# Fitting an antibody to a charged and greasy surface

How can one binder satisfy charged groups, which need polar partners, and the hydrophobic side chains beside them, which favor cover from water? That is the problem at this site of helices and loops on a nucleoside 2-deoxyribosyltransferase from a marine sediment metagenome.

Target sequence: MKIYVAGKWEERKDVKFLQRQLILLGHEITKDWTVDEEGEAGYPVINVVEDMWGVKSTDIYVGLFLNNHNYKGALVELGGALASRKPCYIIGHAMDSCIFIRHPLVRQVATTGEFLNEMGKG

Starting antibody Fv: VH: QVQLQQSGAELVKPGASVKISCKASGVTFTSSYMNWVKQRPGKGLEWIGQINPYNGNTNYNGKFKGKATLTADKSSSTAYMQLSSLSSEDSAVYFCARPGFLASNQIFEYWGQGTSVTVSS VL: DIQMTQTTSSLSASLGDRVTISCRASQDIYGFLNWYQQKPDGTVKLLIYYAEELQSGVPSRFSGSGSGTDYSLTISNLEQEDIATYFCQQMSDSVLTFGGGTKLEIK

Predicted starting complex, target first:
Amino acid sequence: MKIYVAGKWEERKDVKFLQRQLILLGHEITKDWTVDEEGEAGYPVINVVEDMWGVKSTDIYVGLFLNNHNYKGALVELGGALASRKPCYIIGHAMDSCIFIRHPLVRQVATTGEFLNEMGKG
Amino acid sequence: QVQLQQSGAELVKPGASVKISCKASGVTFTSSYMNWVKQRPGKGLEWIGQINPYNGNTNYNGKFKGKATLTADKSSSTAYMQLSSLSSEDSAVYFCARPGFLASNQIFEYWGQGTSVTVSS
Amino acid sequence: DIQMTQTTSSLSASLGDRVTISCRASQDIYGFLNWYQQKPDGTVKLLIYYAEELQSGVPSRFSGSGSGTDYSLTISNLEQEDIATYFCQQMSDSVLTFGGGTKLEIK
Repeated sequence: MKIYVAGKWEERKDVKFLQRQLILLGHEITKDWTVDEEGEAGYPVINVVEDMWGVKSTDIYVGLFLNNHNYKGALVELGGALASRKPCYIIGHAMDSCIFIRHPLVRQVATTGEFLNEMGKG
Repeated sequence: QVQLQQSGAELVKPGASVKISCKASGVTFTSSYMNWVKQRPGKGLEWIGQINPYNGNTNYNGKFKGKATLTADKSSSTAYMQLSSLSSEDSAVYFCARPGFLASNQIFEYWGQGTSVTVSS
Repeated sequence: DIQMTQTTSSLSASLGDRVTISCRASQDIYGFLNWYQQKPDGTVKLLIYYAEELQSGVPSRFSGSGSGTDYSLTISNLEQEDIATYFCQQMSDSVLTFGGGTKLEIK
């Protein structure tokens, strides 16, 4: 499957590792934003466009929401995935206060191991 | 420099309760879960549970549910663990541990020095 | 719960040796495994995360490997300061579990 993994820049090591495990299971990552560079004047516009293209082109959106950070960019991407009628997995409970976690296209799992078990079935 | 400073050793009687503390400095206290780990000689390490200092939410290892109660005080950057109904099985060293800025709550980059609890009659 | 087994509870080795410490999980943990060092004074330090990633400030003589259920920590060119107990820990499940530990002594 084609998969987009969303998360927070500070947690890019964890996102990169999850992407590696998904590739080992035979899946494809639509956009690996963990290798992007931050621009000098702050936020690079090109990366935002490429990230949203990665969301739009995916079969599955995955949000890695394990820590108590605000995942603002990743939640915008979730909105894009839902509007594009993509199935979504949410790993963790950090953003349970966001009502869109309860959308019918969203399946929530508590751990990365639980998620990978499901992605290995098939 | 990140430090997790734990309270001192405790000598307590069976049936009593004890509350041990873990003060964080050099890190934003609310940015990650605080975890607690038990170590008895010859039994290795056991994860007790974790608390989210931002909102107070807790997850416990089922073995410690009813034994351990985790709390946190944002204003003092201090996490607490209370152990109730103490028995000889509770004699151990107890660590607080937490992630840094990594996404996983379970990569324990920082550890307290440990607090020895001795339950004796 | 996922059981973590370190079948070797203690090892003796000579300075300069290459030592391998094993850790086995009761089910696939997808590389969600960390290694910790506990010195004789009781202090605990992260060595390796995600099975093979070296923590900042840890000497390069430490390395990790493995996949599925079988993982190992390797110490090359053993030094006196490596006298410690080594624990694996899985983070694939909501309940964290540790191996029983492997105590390393210098002959």

All structures and binding changes here are predictions, not measurements. H: and L: mark the antibody's heavy and light chains, each numbered sequentially, and unprefixed residues belong to the target. Each candidate is built on and compared with the incumbent, the best design so far.

## 1. H:Ser104Val and L:Tyr30Leu

The backbone of H:Ser104 hydrogen-bonds to Asp14, while L:Tyr30 lies against Leu116 and Asn117 and bonds to the latter. Would these substitutions be worth keeping?

Result: No, predicted binding declines sharply. No reliable complex emerges, so the cause is uncertain, though both positions lose a hydroxyl.

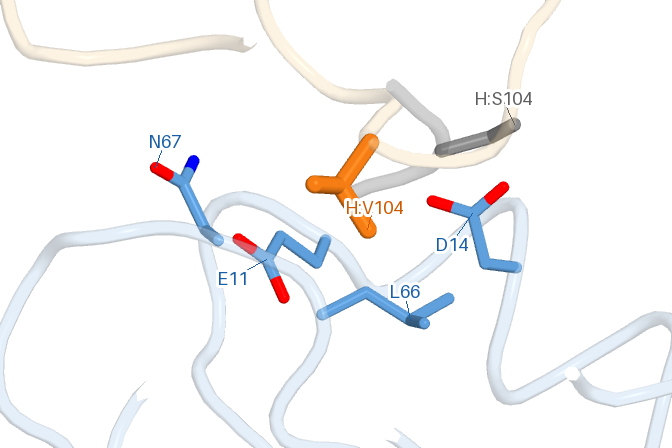
H:Ser104Val near Asp14, Leu66 and Asn67, with the old side chain gray, the new one orange and target residues blue. The close-ups each come from a single predicted structure, whose polar contacts are dashed; only those that persist from model to model count as bonds in the text.

## 2. H:Ser32Thr and L:Tyr50Lys

H:Ser32 grazes Asn67 and Asn68. L:Tyr50 rests against Asp14 and Phe17 and hydrogen-bonds to Asp14. Tighter or looser binding?

Result: Much looser, by prediction, with no dependable placement. Lysine could pair with aspartate, but may replace a ring poorly beside Phe17.

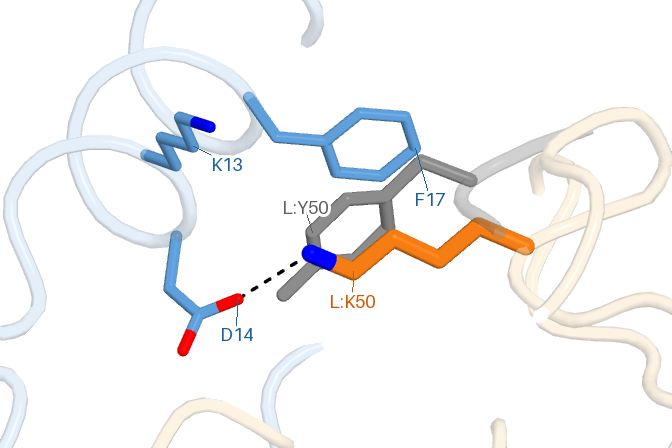
L:Tyr50Lys near Lys13, Asp14 and Phe17.

## 3. H:Tyr54Gln, L:Tyr30Arg and L:Tyr49Leu

H:Tyr54 brushes Asn68, L:Tyr30 contacts Leu116 and Asn117, and the framework residue L:Tyr49 hydrogen-bonds to Lys13. Is binding improved, impaired or maintained?

Result: Likely badly impaired. The modelled arrangement is too uncertain to say which missing tyrosine matters.

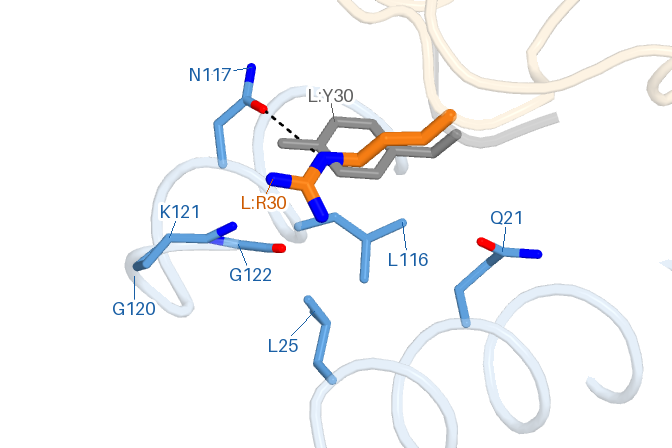
L:Tyr30Arg near Gln21, Leu116 and Asn117.

## 4. H:Ser104Gly and L:Phe32Tyr

H:Ser104 bonds to Asp14 through its backbone, and L:Phe32 sits against Phe17, Thr112 and Leu116. Are these worth adopting?

Result: Yes, predicted binding improves, and this becomes the incumbent. L:Tyr32 preserves the ring's contacts, while H:Gly104 keeps the Asp14 bond and adds a backbone bond to Asn67. Glycine's flexibility may allow this, but either substitution could supply the gain.

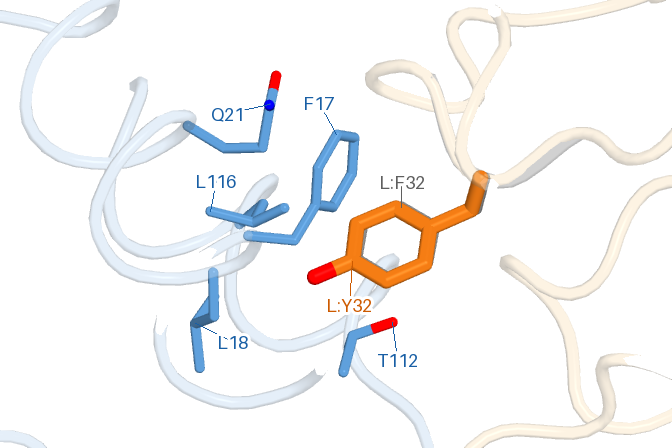
L:Phe32Tyr near Phe17, Thr112 and Leu116.

## 5. L:Tyr32His and L:Ser94Asp

L:Tyr32 covers Phe17, Thr112 and Leu116, while L:Ser94 just reaches Thr111. Tighter or looser?

Result: Far looser in the prediction, without a trustworthy structure. A smaller, more polar ring may cover the hydrophobic patch poorly, and the added charge may also cost something.

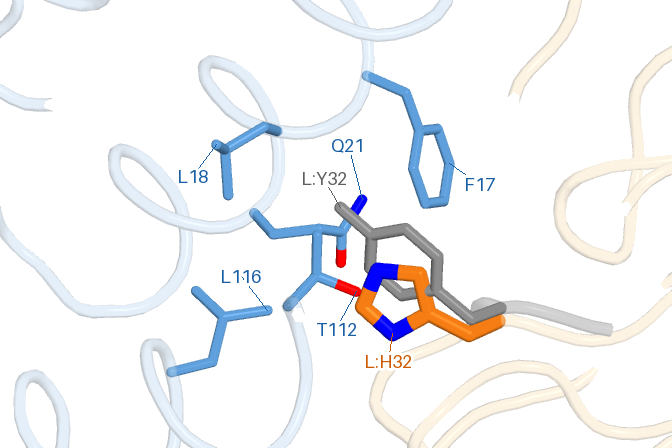
L:Tyr32His overlaid on the incumbent's pose near Phe17, Thr112 and Leu116.

## 6. H:Tyr33Glu and H:Leu102Ile

H:Tyr33 lightly contacts Leu66 and Asn67, and H:Leu102 leans on Glu10. Does binding improve, suffer or hold?

Result: It likely suffers greatly. H:Glu33 only skims Leu66, Asn67 and Asn68, and H:Ile102 only skims Glu10, Lys13 and Asp14. Neighboring H:Ala103 loses its backbone bond to Asn67, suggesting that the heavy chain's third binding loop, CDR-H3, has shifted.

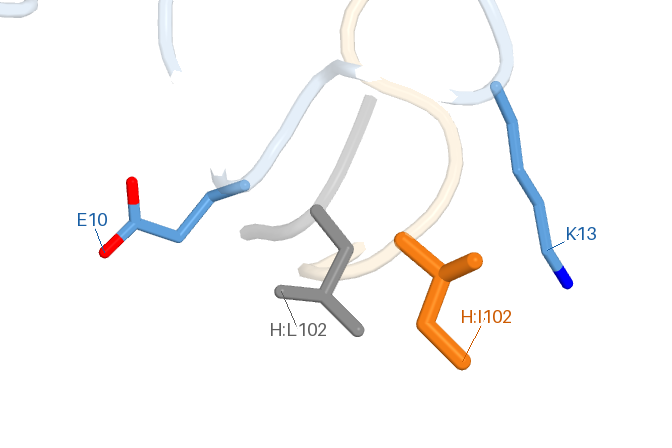
H:Leu102Ile near Glu10 and Lys13.

## 7. L:Gly31Tyr, L:Tyr32Gln and L:Tyr50Asp

L:Gly31 is at the edge of Phe17, which both tyrosines contact. L:Tyr50 also bonds to Asp14. Would this set be worth keeping?

Result: No, computed binding falls steeply, and no credible complex forms. Phe17 loses its established aromatic partners, and the new aspartate may repel Asp14.

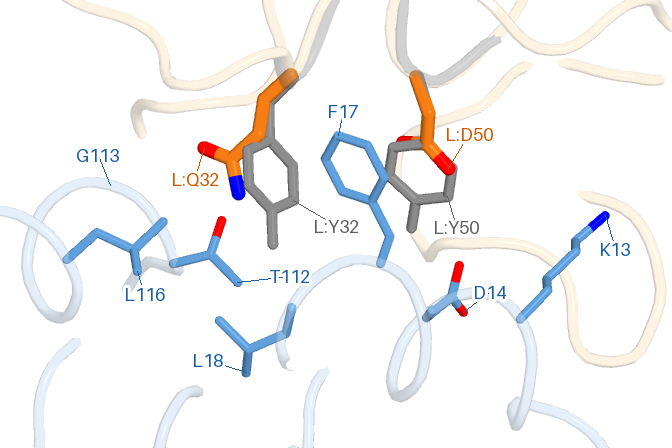
L:Tyr32Gln and L:Tyr50Asp overlaid on the incumbent's pose near Asp14, Phe17 and Leu116.

## 8. H:Leu102Lys, H:Ala103His and H:Gly104Ser

H:Leu102 rests on Glu10. The backbones of H:Ala103 and H:Gly104 bond to Asn67, and the glycine also bonds to Asp14. Tighter or looser?

Result: Tighter, as modelled, and all three substitutions carry forward. H:His103 hydrogen-bonds to Asp14. H:Ser104 bonds to it through both backbone and side chain, and nestles against Leu66 and Asn67. H:Lys102 only grazes Glu10, Glu11 and Asp14. Richer bonding to Asp14 plausibly outweighs the lost Asn67 bonds.

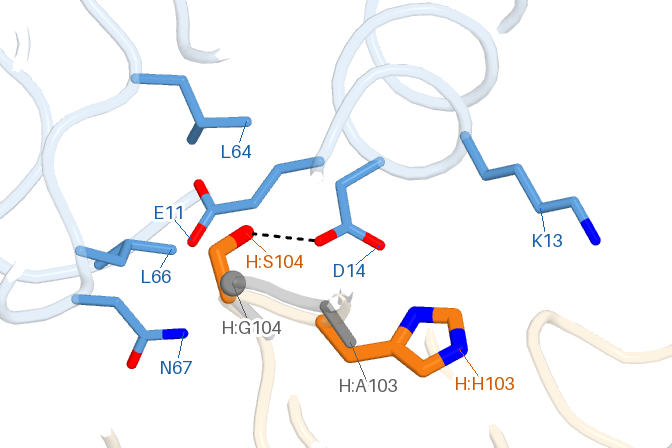
H:Gly104Ser and H:Ala103His near Asp14, Leu66 and Asn67.

## 9. H:Ser32Asn, H:Ser104Thr and L:Asp93Glu

H:Ser32 brushes Asn67 and Asn68, and L:Asp93 brushes Thr111. H:Ser104 engages Asp14, Leu66 and Asn67. Is binding improved, impaired or maintained?

Result: Likely maintained, so the incumbent stays. H:Thr104 keeps the backbone bond to Asp14, trades the side-chain bond for bonds to Asn67, and fits against Glu11, Asp14, Leu64 and Leu66. The other new residues remain peripheral. A small hydroxyl-bearing residue seems able to fit in more than one way.

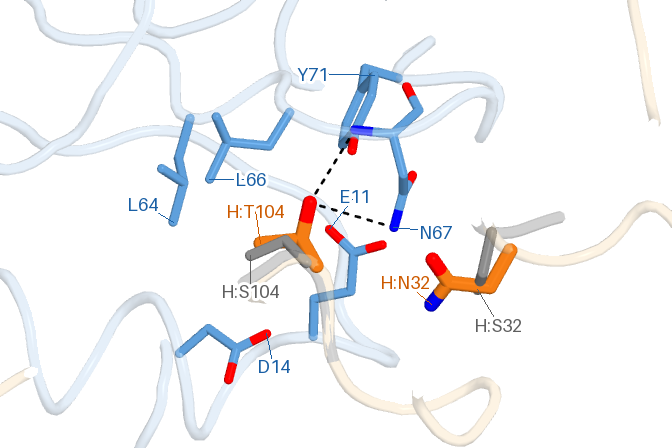
H:Ser104Thr and H:Ser32Asn near Asp14, Leu66 and Asn67.

## 10. L:Tyr30His, L:Tyr32His and L:Tyr50His

Together these tyrosines cover Asp14, Phe17, Thr112, Leu116 and Asn117. Would histidines be worth adopting?

Result: No, predicted binding declines. L:His30 still bonds to Asn117 but no longer lies against it. L:His32 gains a bond to Thr112 and loses Leu116. L:His50 keeps its packing but loses the Asp14 bond. H:Asn105 picks up contact with Asp14, apparently too little to offset the smaller rings.

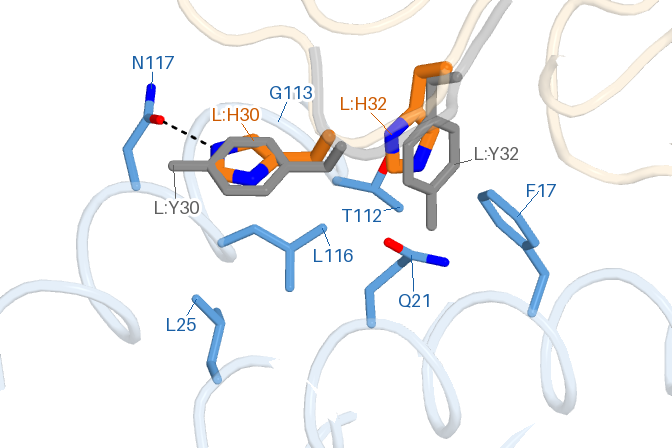
L:Tyr30His and L:Tyr32His near Phe17, Thr112, Leu116 and Asn117.

## 11. H:Thr30Ala and L:Tyr32Arg

In the starting structure, H:Thr30 bonds to Asn68 through its backbone. L:Tyr32 covers Phe17, Thr112 and Leu116. Tighter or looser?

Result: Predicted to be much looser, with no settled binding mode. Alanine retains the backbone groups, so a charge on the hydrophobic patch is the likelier, though unproven, cause.

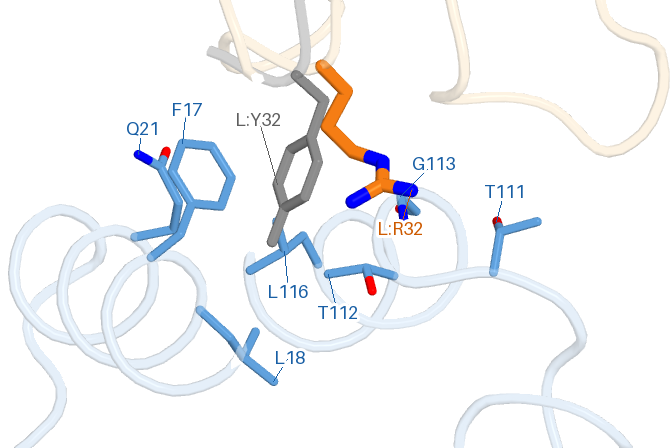
L:Tyr32Arg near Phe17, Thr112 and Leu116.

## 12. L:Tyr50Phe and L:Ser92Leu

L:Tyr50 contacts Phe17 and bonds to Asp14, while L:Ser92 makes backbone hydrogen bonds with Thr111 and Gly113. Does binding improve, suffer or hold?

Result: It likely suffers. L:Phe50 keeps the packing but cannot bond to Asp14. L:Leu92 settles against Thr112 and Gly113, keeping the Gly113 bond but losing Thr111, and L:Tyr30 loses its packing with Asn117. H:Asn105 gains bonds to Asp14, yet these seemingly fail to repay the light chain's losses.

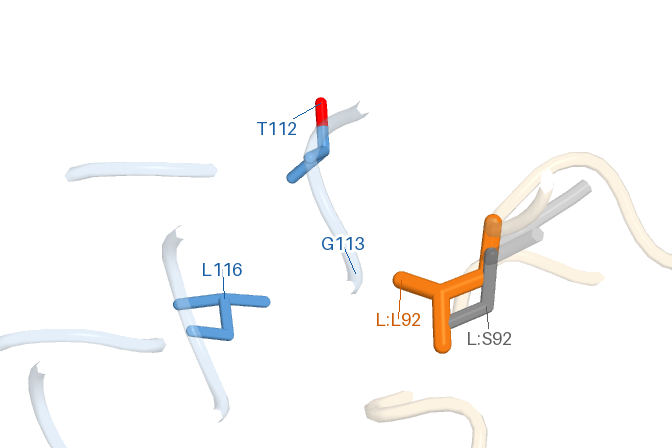
L:Ser92Leu near Thr112, Gly113 and Leu116.

## 13. H:Tyr54Leu, H:Ser104Asp and L:Tyr50Asp

H:Tyr54 rests against Asn68, and both H:Ser104 and L:Tyr50 hydrogen-bond to Asp14. Are these substitutions worth keeping?

Result: No, expected binding drops heavily, and the complex cannot be placed reliably. Surrounding Asp14 with carboxylates probably replaces attraction with repulsion.

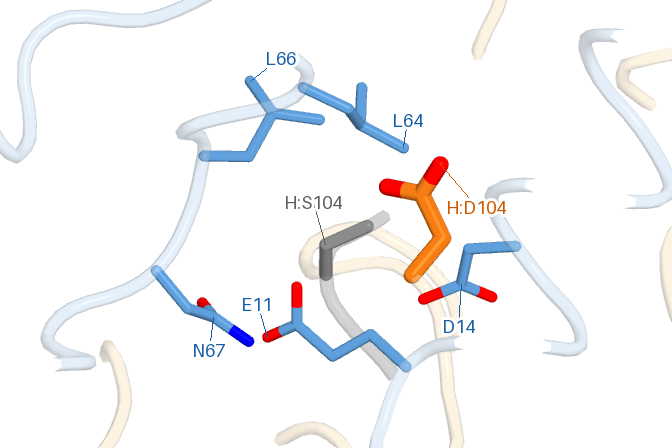
H:Ser104Asp overlaid on the incumbent's pose near Glu11, Asp14 and Asn67.

## 14. H:Ser104Ile and H:Asn105Glu

H:Ser104 bonds to Asp14 beside Leu66 and Asn67. H:Asn105 lightly contacts Asp14, Leu66 and Thr112. Tighter or looser?

Result: Far looser by computation, with no convincing structure. Isoleucine adds bulk without a hydroxyl, and glutamate brings negative charge toward Asp14. Either could be responsible.

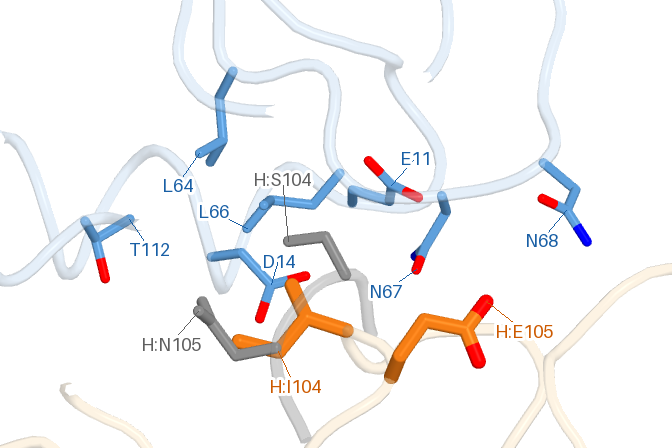
H:Ser104Ile and H:Asn105Glu near Asp14, Leu66 and Asn67.

## 15. H:Phe101Tyr and H:Lys102Arg

Both old residues graze Glu10 and Glu11, with H:Phe101 also reaching Asn67 and H:Lys102 reaching Asp14. Is binding improved, impaired or maintained?

Result: Likely improved, making this the incumbent. H:Tyr101 still only brushes the glutamates, and H:Arg102 lies close to the like-charged Arg12. These contacts do not explain the gain.

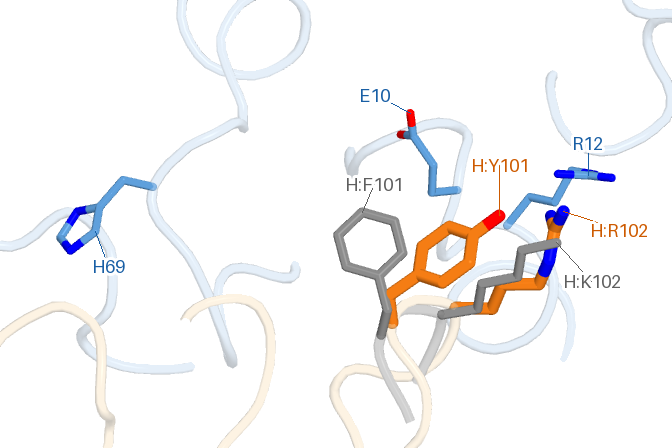
H:Lys102Arg and H:Phe101Tyr near Glu10, Arg12 and His69.

## 16. H:Arg102Val and H:Ser104Pro

H:Arg102 sits near Arg12, while H:Ser104 bonds to Asp14 and contacts Leu66 and Asn67. Would these be worth adopting?

Result: No, predicted binding declines sharply. H:Val102 just reaches Glu10, and H:Pro104 touches Asp14 without bonding. H:His103 loses its Asp14 bond and Lys13 contact, and H:Ser31 loses its backbone bond to Asn67. Proline has neither a backbone NH nor a hydroxyl, and may also distort the loop.

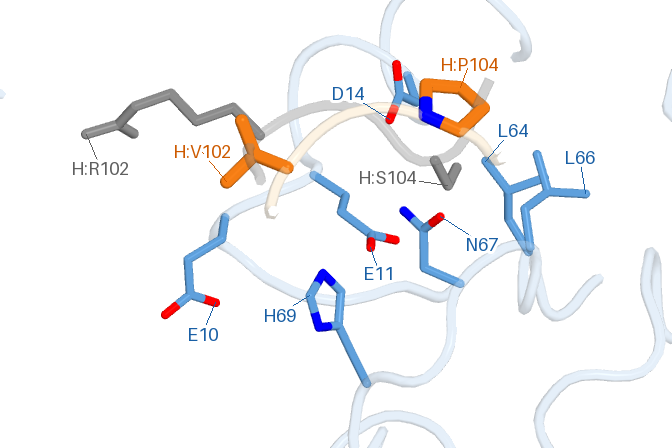
H:Ser104Pro and H:Arg102Val near Glu10, Asp14 and Asn67.

## The best design

Candidate 15 is the overall best, with a confidently modelled interface and predicted binding far better than the start. Its net substitutions are H:Phe101Tyr, H:Leu102Arg, H:Ala103His and L:Phe32Tyr.

Final sequence: VH: QVQLQQSGAELVKPGASVKISCKASGVTFTSSYMNWVKQRPGKGLEWIGQINPYNGNTNYNGKFKGKATLTADKSSSTAYMQLSSLSSEDSAVYFCARPGYRHSNQIFEYWGQGTSVTVSS VL: DIQMTQTTSSLSASLGDRVTISCRASQDIYGYLNWYQQKPDGTVKLLIYYAEELQSGVPSRFSGSGSGTDYSLTISNLEQEDIATYFCQQMSDSVLTFGGGTKLEIK

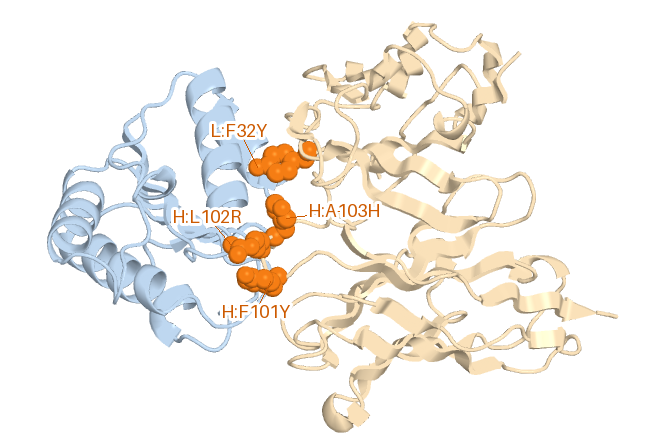
The final complex, with the target pale blue, the binder pale orange and side chains that differ from the start as orange spheres.

## What this target wants

The predictions favor hydrogen-bond donors around Asp14, supplied by H:His103, H:Ser104 and L:Tyr50. Position H:104 suits a small residue: serine, glycine and threonine all appear in competitive designs.

They also favor large aromatic rings over Phe17 and Leu116, from L:Tyr30, L:Tyr32 and L:Tyr50. L:Ser92 secures Thr111 and Gly113 through backbone bonds, while H:Ser31, H:Tyr33 and H:Tyr54 hold the loop bearing Asn67 and His69. Lysine or arginine at H:102 accompanies predicted gains, without a clear contact to explain them.

The predictions argue against acidic residues near Asp14, hydrophobic residues or proline at H:104, and smaller or charged replacements for the light chain's interface tyrosines. Because every candidate combines substitutions, these preferences are inferred from recurring patterns, and no single substitution's effect is established.